# Reading the interface between an antibody Fv and YerC/YecD

An arginine on a helix of the TrpR-like protein YerC/YecD, from the Terrabacteria group, stands out in this site: both chains of the starting Fv touch it.

Target: MTSKLNDENIEFLYDAILELRDKEECYKFFEDLCTINELKSISQRIVVARMLTEKNVYSDIVAATGASTATISRVNRSLSYGAGGYDEIFKRLNEKKREK

Starting Fv: VH: DVQLQESGPSLVKPSQTLSLTCSVTGDSVTSDEWSWIRKFPGNRLEYMGYVDSNGRINYNPSLKSRISITRDTSKNQYYLDLNSVTTEDTATYYCANLDEPYWGQGTLVTVSA VL: DIVLTQSPATLSVTPGNSVSLSCRASQSVDIALHWYQQKSHESPRLLIKAASELESGIPSRFSGSGSGTDFTLSINSVETEDFGMYFCQQNFSPPFTFGGGTKLEIK

Co-folded model of the target and the binder:
């Protein structure tokens, strides 16, 4: 597989995402970019990640998101052994929530 | 439909490397987490390892010095190499996706002099 | 490693009777515990996922319960087609592990 080409395409995606300024722009961009199933899948994973950081048990996460235990376990491994991307974003979101 | 098919030798001599191929159809080897499982005589199942969608590997610690799992995305295949085999490695070997799940039909590998 | 201990090793039952199979984990696997049936010369067949969810196409006489460390597979009114090996499997944390199995046989 041509991972270098994929890296350049992924870098372009990141550049585009960093241009988004508000939720209205996010709605338009992701509606054009994604199928509904793709967007649901991504949103499911981030909600699973949030619920895991909040120490919810798997049964509550399944009930809330419909995710399989396999998905939940995979997200949990990303939280434990991934790049740390969830941690910083969730910290910022939590700080905004407290300012309300 | 996703299908998994194991292929490789059915007989391997002790001290050699056991090499198996799993051919995946109906899904991409880069889109899921793909495992190797074996079943010993006496019905004991053992997880051997996986390769995930990002190419990250997890090996069962009991095998980590002898096992290698790799993939070839252009052929849509992933592979098992088990080094320095003994008769205790005689088993039916399965490729599997444990998430859905999907299982191959299994291939019996006998390690014998 | 998370050890899954299944009991009994062998269970003899007269068709029409009900049975329960036990799987105990050495540490919590939450509900990430699955039950498989395997007959001779066949690949494992998923029966129950996530401790209690009946897989599509599996007869309703099969059910699962439990969470954490103690799990049960129940077969109500066993039929002759049900004999074979039964395994529990956890996908909570790698290395994924299987129980030692329970052989269900006709009494």
């Amino acid at each position: 597989m041509t991972s270098k080409l994929n890296d350049e395409n992924i870098e372009f995606l990141y550049d585009a995402i960093l241009e988004l300024r508000d939720k209205e722009e996010c709605y338009k961009f992701f509606e054009d970019l994604c199928t509904i199933n793709e967007l649901k899948s991504i949103s499911q994973r981030i909600v699973v990640a949030r619920m895991l950081t909040e120490k919810n048990v798997y049964s509550d996460i399944v009930a809330a998101t419909g995710a399989s235990t396999a998905t939940i376990s995979r997200v949990n491994r990303s939280l434990s052994y991934g790049a740390g991307g969830y941690d910083e974003i969730f910290k910022r979101l939590n700080e905004k929530k407290r300012e309300k | 439909d996703v299908q998994l098919q194991e292929s490789g030798p059915s007989l391997v001599k002790p001290s050699q490397t056991l090499s198996l191929t799993c051919s995946v159809t109906g899904d991409s080897v880069t889109s899921d987490e793909w495992s190797w499982i074996r079943k010993f005589p006496g019905n004991r199942l053992e997880y051997m390892g996986y390769v995930d969608s990002n190419g990250r590997i997890n090996y069962n610690p009991s095998l980590k010095s002898r096992i290698s799992i790799t993939r070839d995305t252009s052929k849509n295949q992933y592979y098992l190499d088990l080094n320095s085999v003994t008769t205790e490695d005689t088993a039916t070997y399965y490729c599997a996706n444990l998430d859905e799940p999907y299982w191959g039909q299994g291939t019996l590998v006998t390690v014998s002099a | 490693d998370i050890v899954l201990t299944q009991s009994p090793a062998t269970l003899s039952v007269t068709p029409g009777n009900s049975v329960s199979l036990s799987c105990r984990a050495s540490q919590s696997v939450d509900i990430a515990l699955h039950w498989y049936q395997q007959k001779s010369h066949e690949s494992p067949r998923l029966l129950i996922k996530a401790a209690s969810e009946l897989e599509s196409g599996i007869p309703s006489r099969f059910s699962g319960s439990g969470s954490g460390t103690d799990f049960t597979l129940s077969i109500n009114s066993v039929e002759t087609e049900d004999f074979g090996m039964y395994f529990c499997q956890q996908n909570f944390s790698p290395p994924f592990t299987f129980g030692g199995g329970t052989k269900l046989e006709i009494k």

That arginine is target R77, and the site also takes in nearby R74, Y58 and Y81. HC and LC mark the binder's heavy and light chains, each numbered sequentially. All structures here are predicted, and the binding calls are computed from them, not measured. Each candidate is compared with the working design, the best so far.

## LC I31E + P94F

LC I31, in CDR-L1, rests against target S59 and T69, while LC P94, in CDR-L3, touches target R77. Introduce I31E + P94F and you get a predicted improvement in binding.

LC E31 hydrogen-bonds to the side chain and backbone of target S59. LC F94 lies against target Y81 and bonds to it through its own backbone. The pose shifts, bringing HC R56 and L98 into contact while HC Y50 and LC N91 lose hydrogen bonds. Either substitution could be responsible, and both enter the working design.

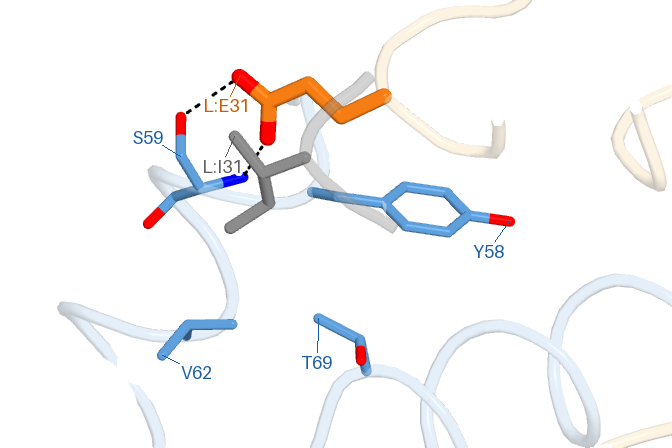
LC I31E near target Y58, S59 and T69, with the old side chain gray, the new one orange and target residues blue. Dashes in these pictures mark polar contacts in a single prediction; the text follows the consensus of the predictions, so the two can differ.

## LC E31G + F94S

This candidate replaces LC E31, bonded to target S59, and LC F94, which contacts target Y81. The computed binding call is weaker than for the working design.

LC G31 only grazes target Y58, while LC S94 keeps the Y81 contacts. Losing the S59 bonds is a plausible cause, though the smaller side chain at LC 94 may also matter.

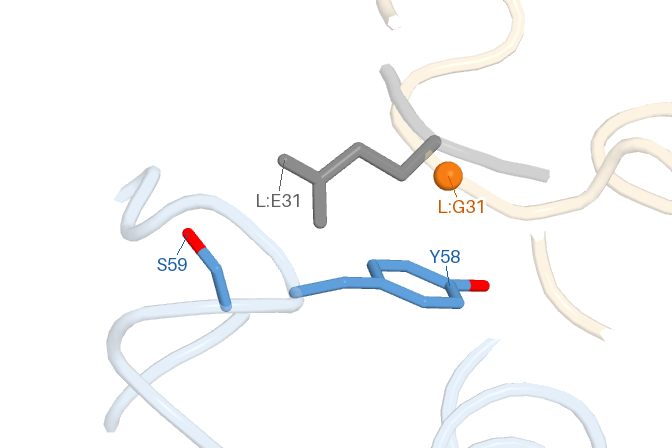
LC E31G near target Y58 and S59.

## LC S93A

LC S93, in CDR-L3, just brushes target Y81. Change it to alanine, and the prediction is no net effect on binding.

The contact stays marginal, suggesting that the hydroxyl contributes little. Serine is retained.

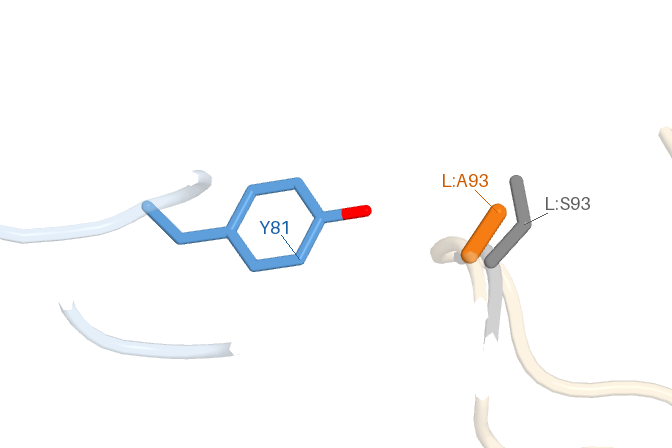
LC S93A beside target Y81.

## HC D99Y

HC D99, in CDR-H3, forms a salt bridge with target R77 in the working design. Here D99Y lowers predicted binding.

The tyrosine settles against target S73 and R74, HC L98 leaves R77, and LC D30 loses target Y58. HC E100 picks up a salt bridge to R74, but apparently that cannot make up for the lost charge pair and packing.

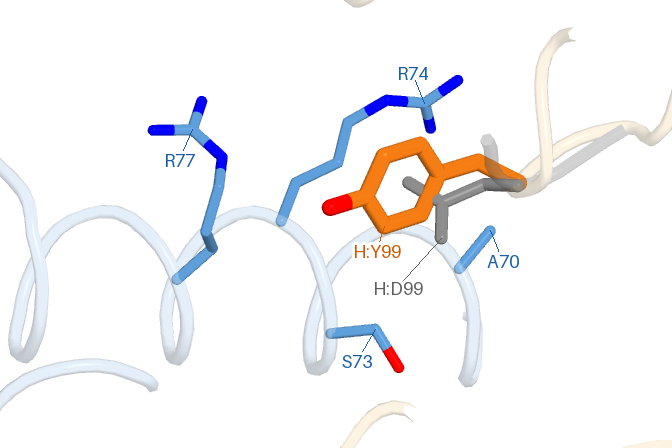
HC D99Y among target A70, S73, R74 and R77.

## HC Y50K + LC F92R

HC Y50, in CDR-H2, lies against target R77, and LC F92, in CDR-L3, lightly touches target Y58 and N76. Introduce Y50K + F92R and you get a steep decline in predicted binding.

The complex cannot be modelled with confidence, so there are no new contacts to interpret. Adding positive charge near target arginines could be repulsive, but two aromatic rings also disappear.

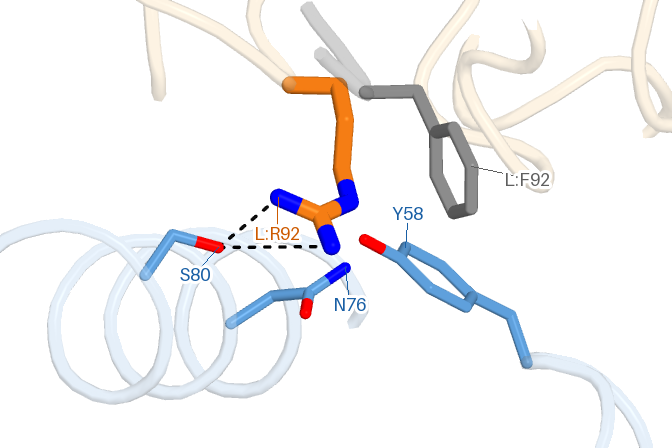
LC F92R with target Y58, N76 and S80.

## HC N58L + LC A32T

HC N58, in CDR-H2, skims target Y81, while LC A32, in CDR-L1, sits against target Y58. With both replaced, the computed call is weakened binding.

HC L58 now packs against target Y81 and LC T32 still meets target Y58, but LC D30 loses its hold on that tyrosine. The branched threonine may crowd the loop, although its effect is not isolated.

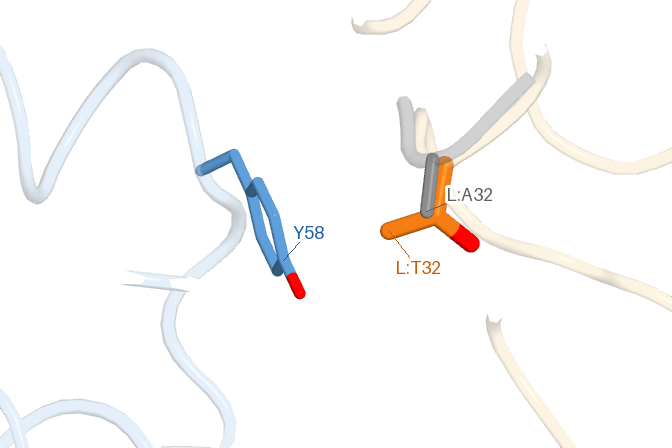
LC A32T beside target Y58.

## HC D32E + LC D30V

HC D32, in CDR-H1, pairs with target R74. LC D30, in CDR-L1, touches target V57 and Y58 and hydrogen-bonds to the Y58 backbone. Change the binder by D32E + D30V, and predicted binding is impaired.

HC E32 preserves the salt bridge, whereas LC V30 hardly reaches target Y58. Valine's side chain cannot hydrogen-bond, making it the likelier culprit, even though LC E31 gains a bond to that backbone.

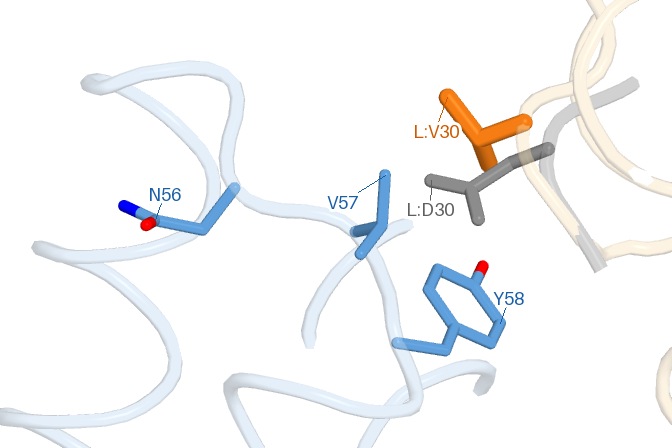
LC D30V near target N56, V57 and Y58.

## HC Y50R + LC D30E

HC Y50 contacts target R77, and LC D30 holds target V57 and Y58. Here Y50R + D30E lowers predicted binding sharply.

HC R50 merely grazes target Y81, and LC E30 finds no stable partner. HC L98 also leaves R77, and LC E31 loses its bond to the target S59 side chain. Both ends of the interface suffer, with charge repulsion at HC 50 a possible contributor.

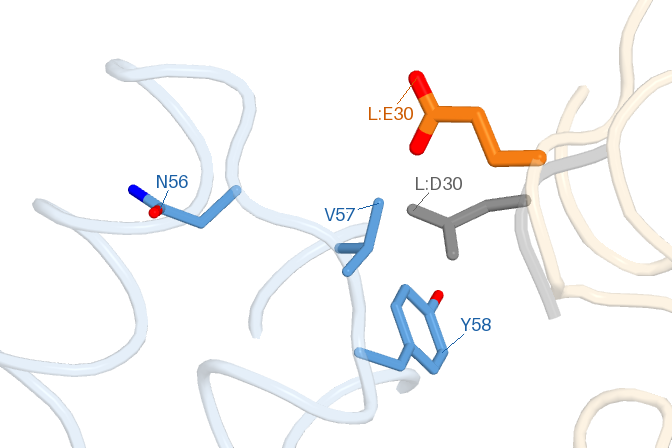
LC D30E near target N56, V57 and Y58.

## HC R56Y + LC E53D

HC R56, in CDR-H2, lies along target G82 and A83, while LC E53, in CDR-L2, hydrogen-bonds to target T69. Introduce R56Y + E53D and you get a decline in predicted binding.

HC Y56 makes only a glancing contact with target Y81, and LC D53 scarcely touches T69. Both positions may need a long, flexible side chain, but their effects cannot be separated.

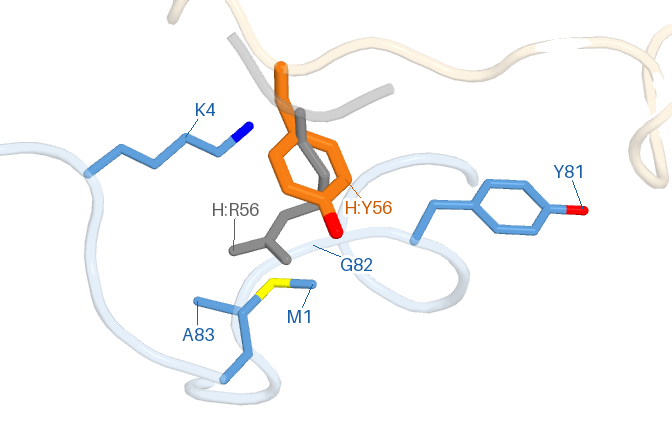
HC R56Y with target Y81, G82 and A83.

## HC L98I

HC L98, in CDR-H3, packs against target R77. With isoleucine there, the computed binding call is essentially unchanged.

The contact survives, so either isomer seems to supply enough nonpolar surface. Leucine stays.

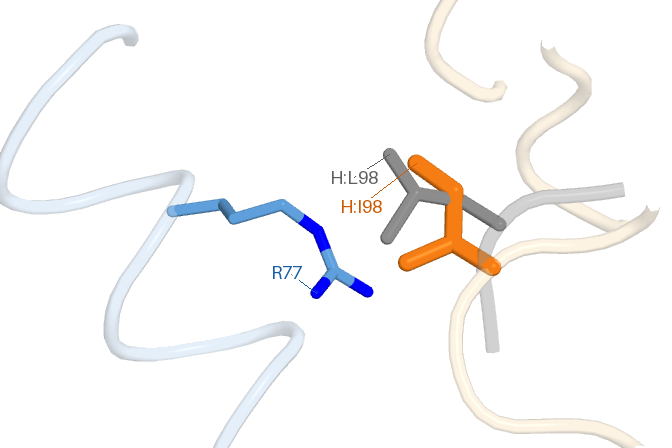
HC L98I beside target R77.

## HC E33W

HC E33, in CDR-H1, makes a salt bridge with target R77. Change it to tryptophan, and what follows is a severe impairment of predicted binding.

No reliable pose emerges. Removing the acid and inserting a bulky ring probably both count against this substitution.

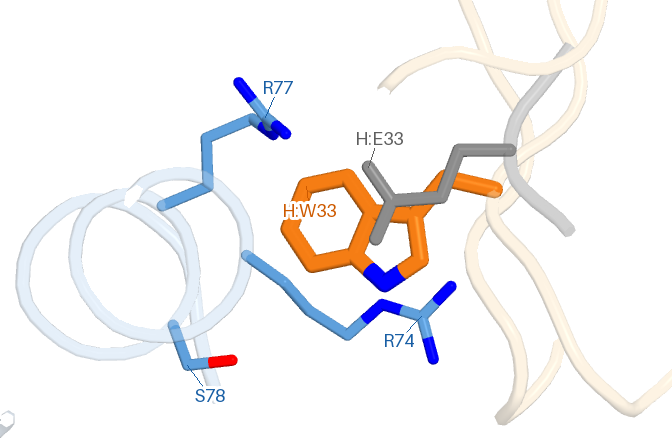
HC E33W with target R74, R77 and S78.

## HC E33W + LC F92W

This candidate replaces HC E33, paired with target R77, and LC F92, which skims target Y58 and N76. Here E33W + F92W greatly lowers predicted binding.

HC W33 rests on R77, and LC W92 fits against target Y58 and N76. That packing does not rescue the design. Since E33W fares badly alone, it is the likely cause, leaving F92W hard to judge.

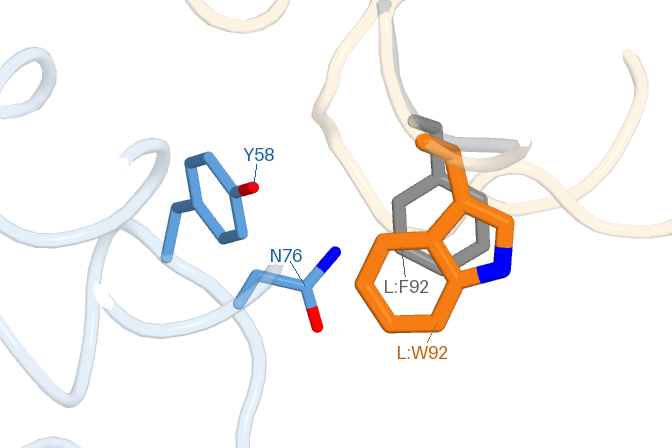
LC F92W near target Y58 and N76.

## LC D30M + A32L

LC D30 bonds to the target Y58 backbone, and LC A32 touches the same residue. Introduce D30M + A32L and you get weaker predicted binding.

LC M30 still packs against target V57 and Y58, while LC L32 contacts Y58 and S73. The hydrogen bond from LC 30 is gone, although LC E31 gains one to Y58. Extra hydrophobic bulk seems a poor exchange.

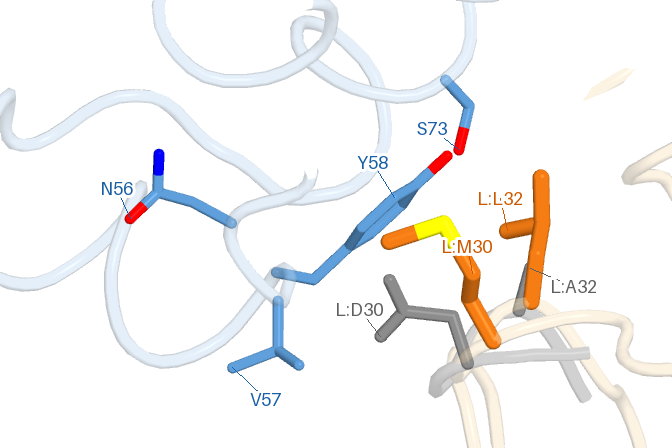
LC D30M + A32L among target N56, V57, Y58 and S73.

## LC D30E

LC D30, which sits against target V57 and Y58, is now lengthened on its own. The computed call is weakened binding.

Glutamate keeps the charge but makes no lasting contact. Its extra methylene probably carries the carboxylate out of position, so reach appears to matter.

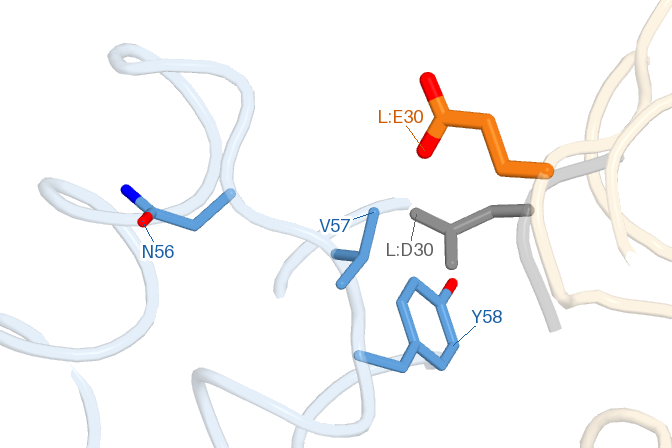
LC D30E alone, near target N56, V57 and Y58.

## LC D30N

LC D30 offers a short acidic side chain to the target Y58 backbone. Change it to asparagine, and what follows is a large enhancement of predicted binding.

LC N30 keeps the V57 and Y58 contacts and adds a hydrogen bond to the target N56 backbone. LC F92 also settles onto target N76. An amide can donate as well as accept hydrogen bonds with nearly the same shape as aspartate, which likely explains the gain. D30N joins the working design.

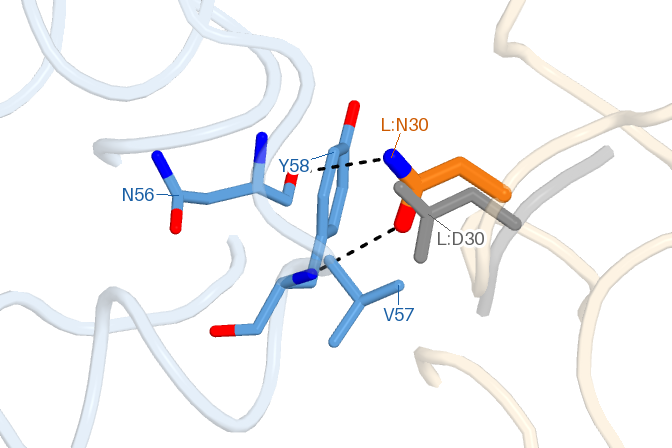
LC D30N near target N56, V57 and Y58.

## HC E33A

In the updated working design, HC E33 forms salt bridges with target R74 and R77. Here E33A lowers predicted binding.

Alanine barely reaches R77, and a new pairing of HC E100 with R74 does not compensate. Small and large replacements both lose ground, which points to a need for the acid itself.

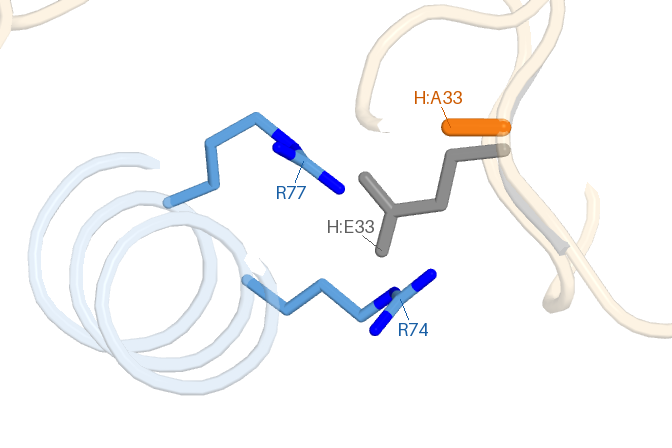
HC E33A with target R74 and R77.

## LC N30S

LC N30 bonds to the backbone of target N56 and Y58. Introduce N30S and you get a decline in predicted binding.

Serine only brushes target V57 and Y58, and LC F92 loses its packing on Y58 and N76. Although polar, serine is probably too short to span this stretch of backbone.

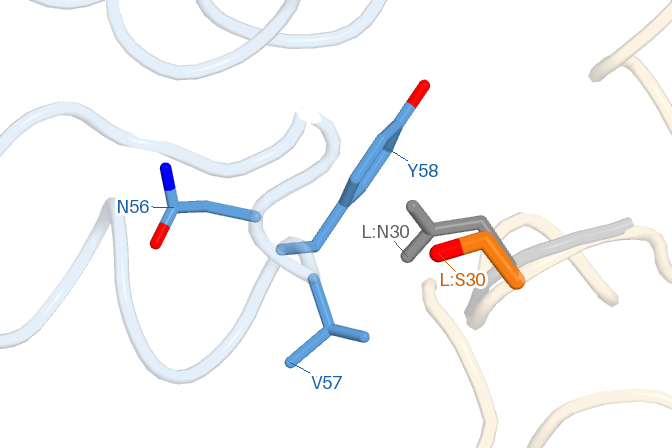
LC N30S near target N56, V57 and Y58.

## LC F94D

LC F94 packs against target Y81 and hydrogen-bonds to it through the binder backbone. With aspartate there, the computed call is weakened binding.

Both interactions persist, so the local contacts do not explain the drop. Elsewhere, HC E33 loses packing on target R74 and HC R56 leaves target A83, hinting that the ring helps set the pose.

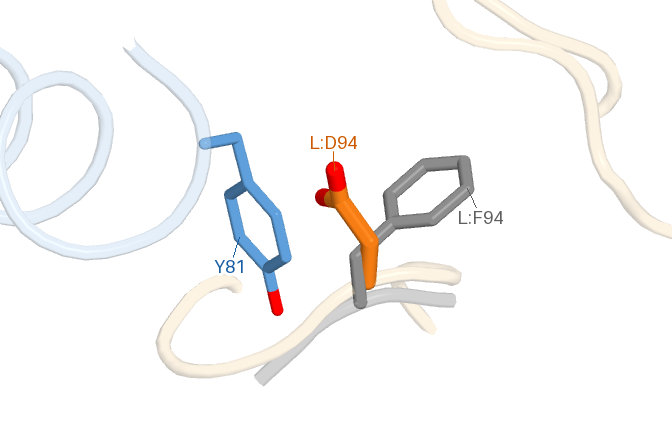
LC F94D beside target Y81.

## The final design and what the target asks for

The best design overall carries LC D30N + I31E + P94F. Its predicted binding is far better than the starting Fv's, and its interface is modelled with confidence.

Final Fv: VH: DVQLQESGPSLVKPSQTLSLTCSVTGDSVTSDEWSWIRKFPGNRLEYMGYVDSNGRINYNPSLKSRISITRDTSKNQYYLDLNSVTTEDTATYYCANLDEPYWGQGTLVTVSA VL: DIVLTQSPATLSVTPGNSVSLSCRASQSVNEALHWYQQKSHESPRLLIKAASELESGIPSRFSGSGSGTDFTLSINSVETEDFGMYFCQQNFSFPFTFGGGTKLEIK

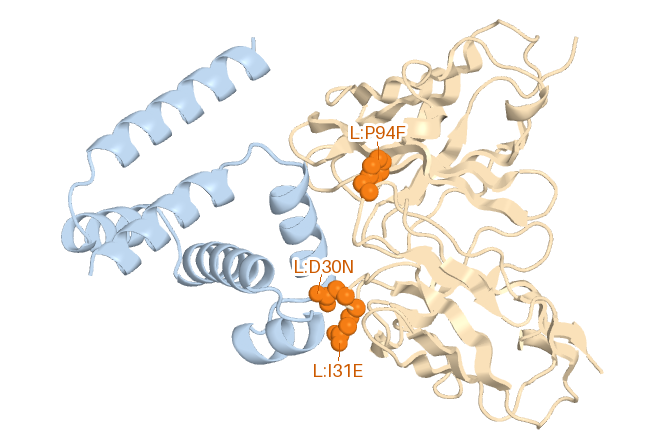
The final complex, with the target pale blue, the binder pale orange and the side chains that differ from the start as orange spheres.

Around target R74 and R77, the predictions favor acids at HC 33 and 99, supported by an acid at HC 32. HC Y50, LC F96 and leucine or isoleucine at HC 98 provide packing against R77.

Along target N56 to S59, they favor precise hydrogen bonding: asparagine at LC 30, the best-supported single gain, and glutamate at LC 31. They also favor phenylalanine at LC 94 against target Y81. Evidence for keeping LC A32, F92 and E53 and HC R56 is less direct, since each was changed only alongside another residue.

The predictions argue against removing the acids that face R77, putting a positive charge at HC 50, or using longer, shorter or hydrophobic side chains at LC 30. Added packing does not appear to repay a lost salt bridge or backbone hydrogen bond on this target.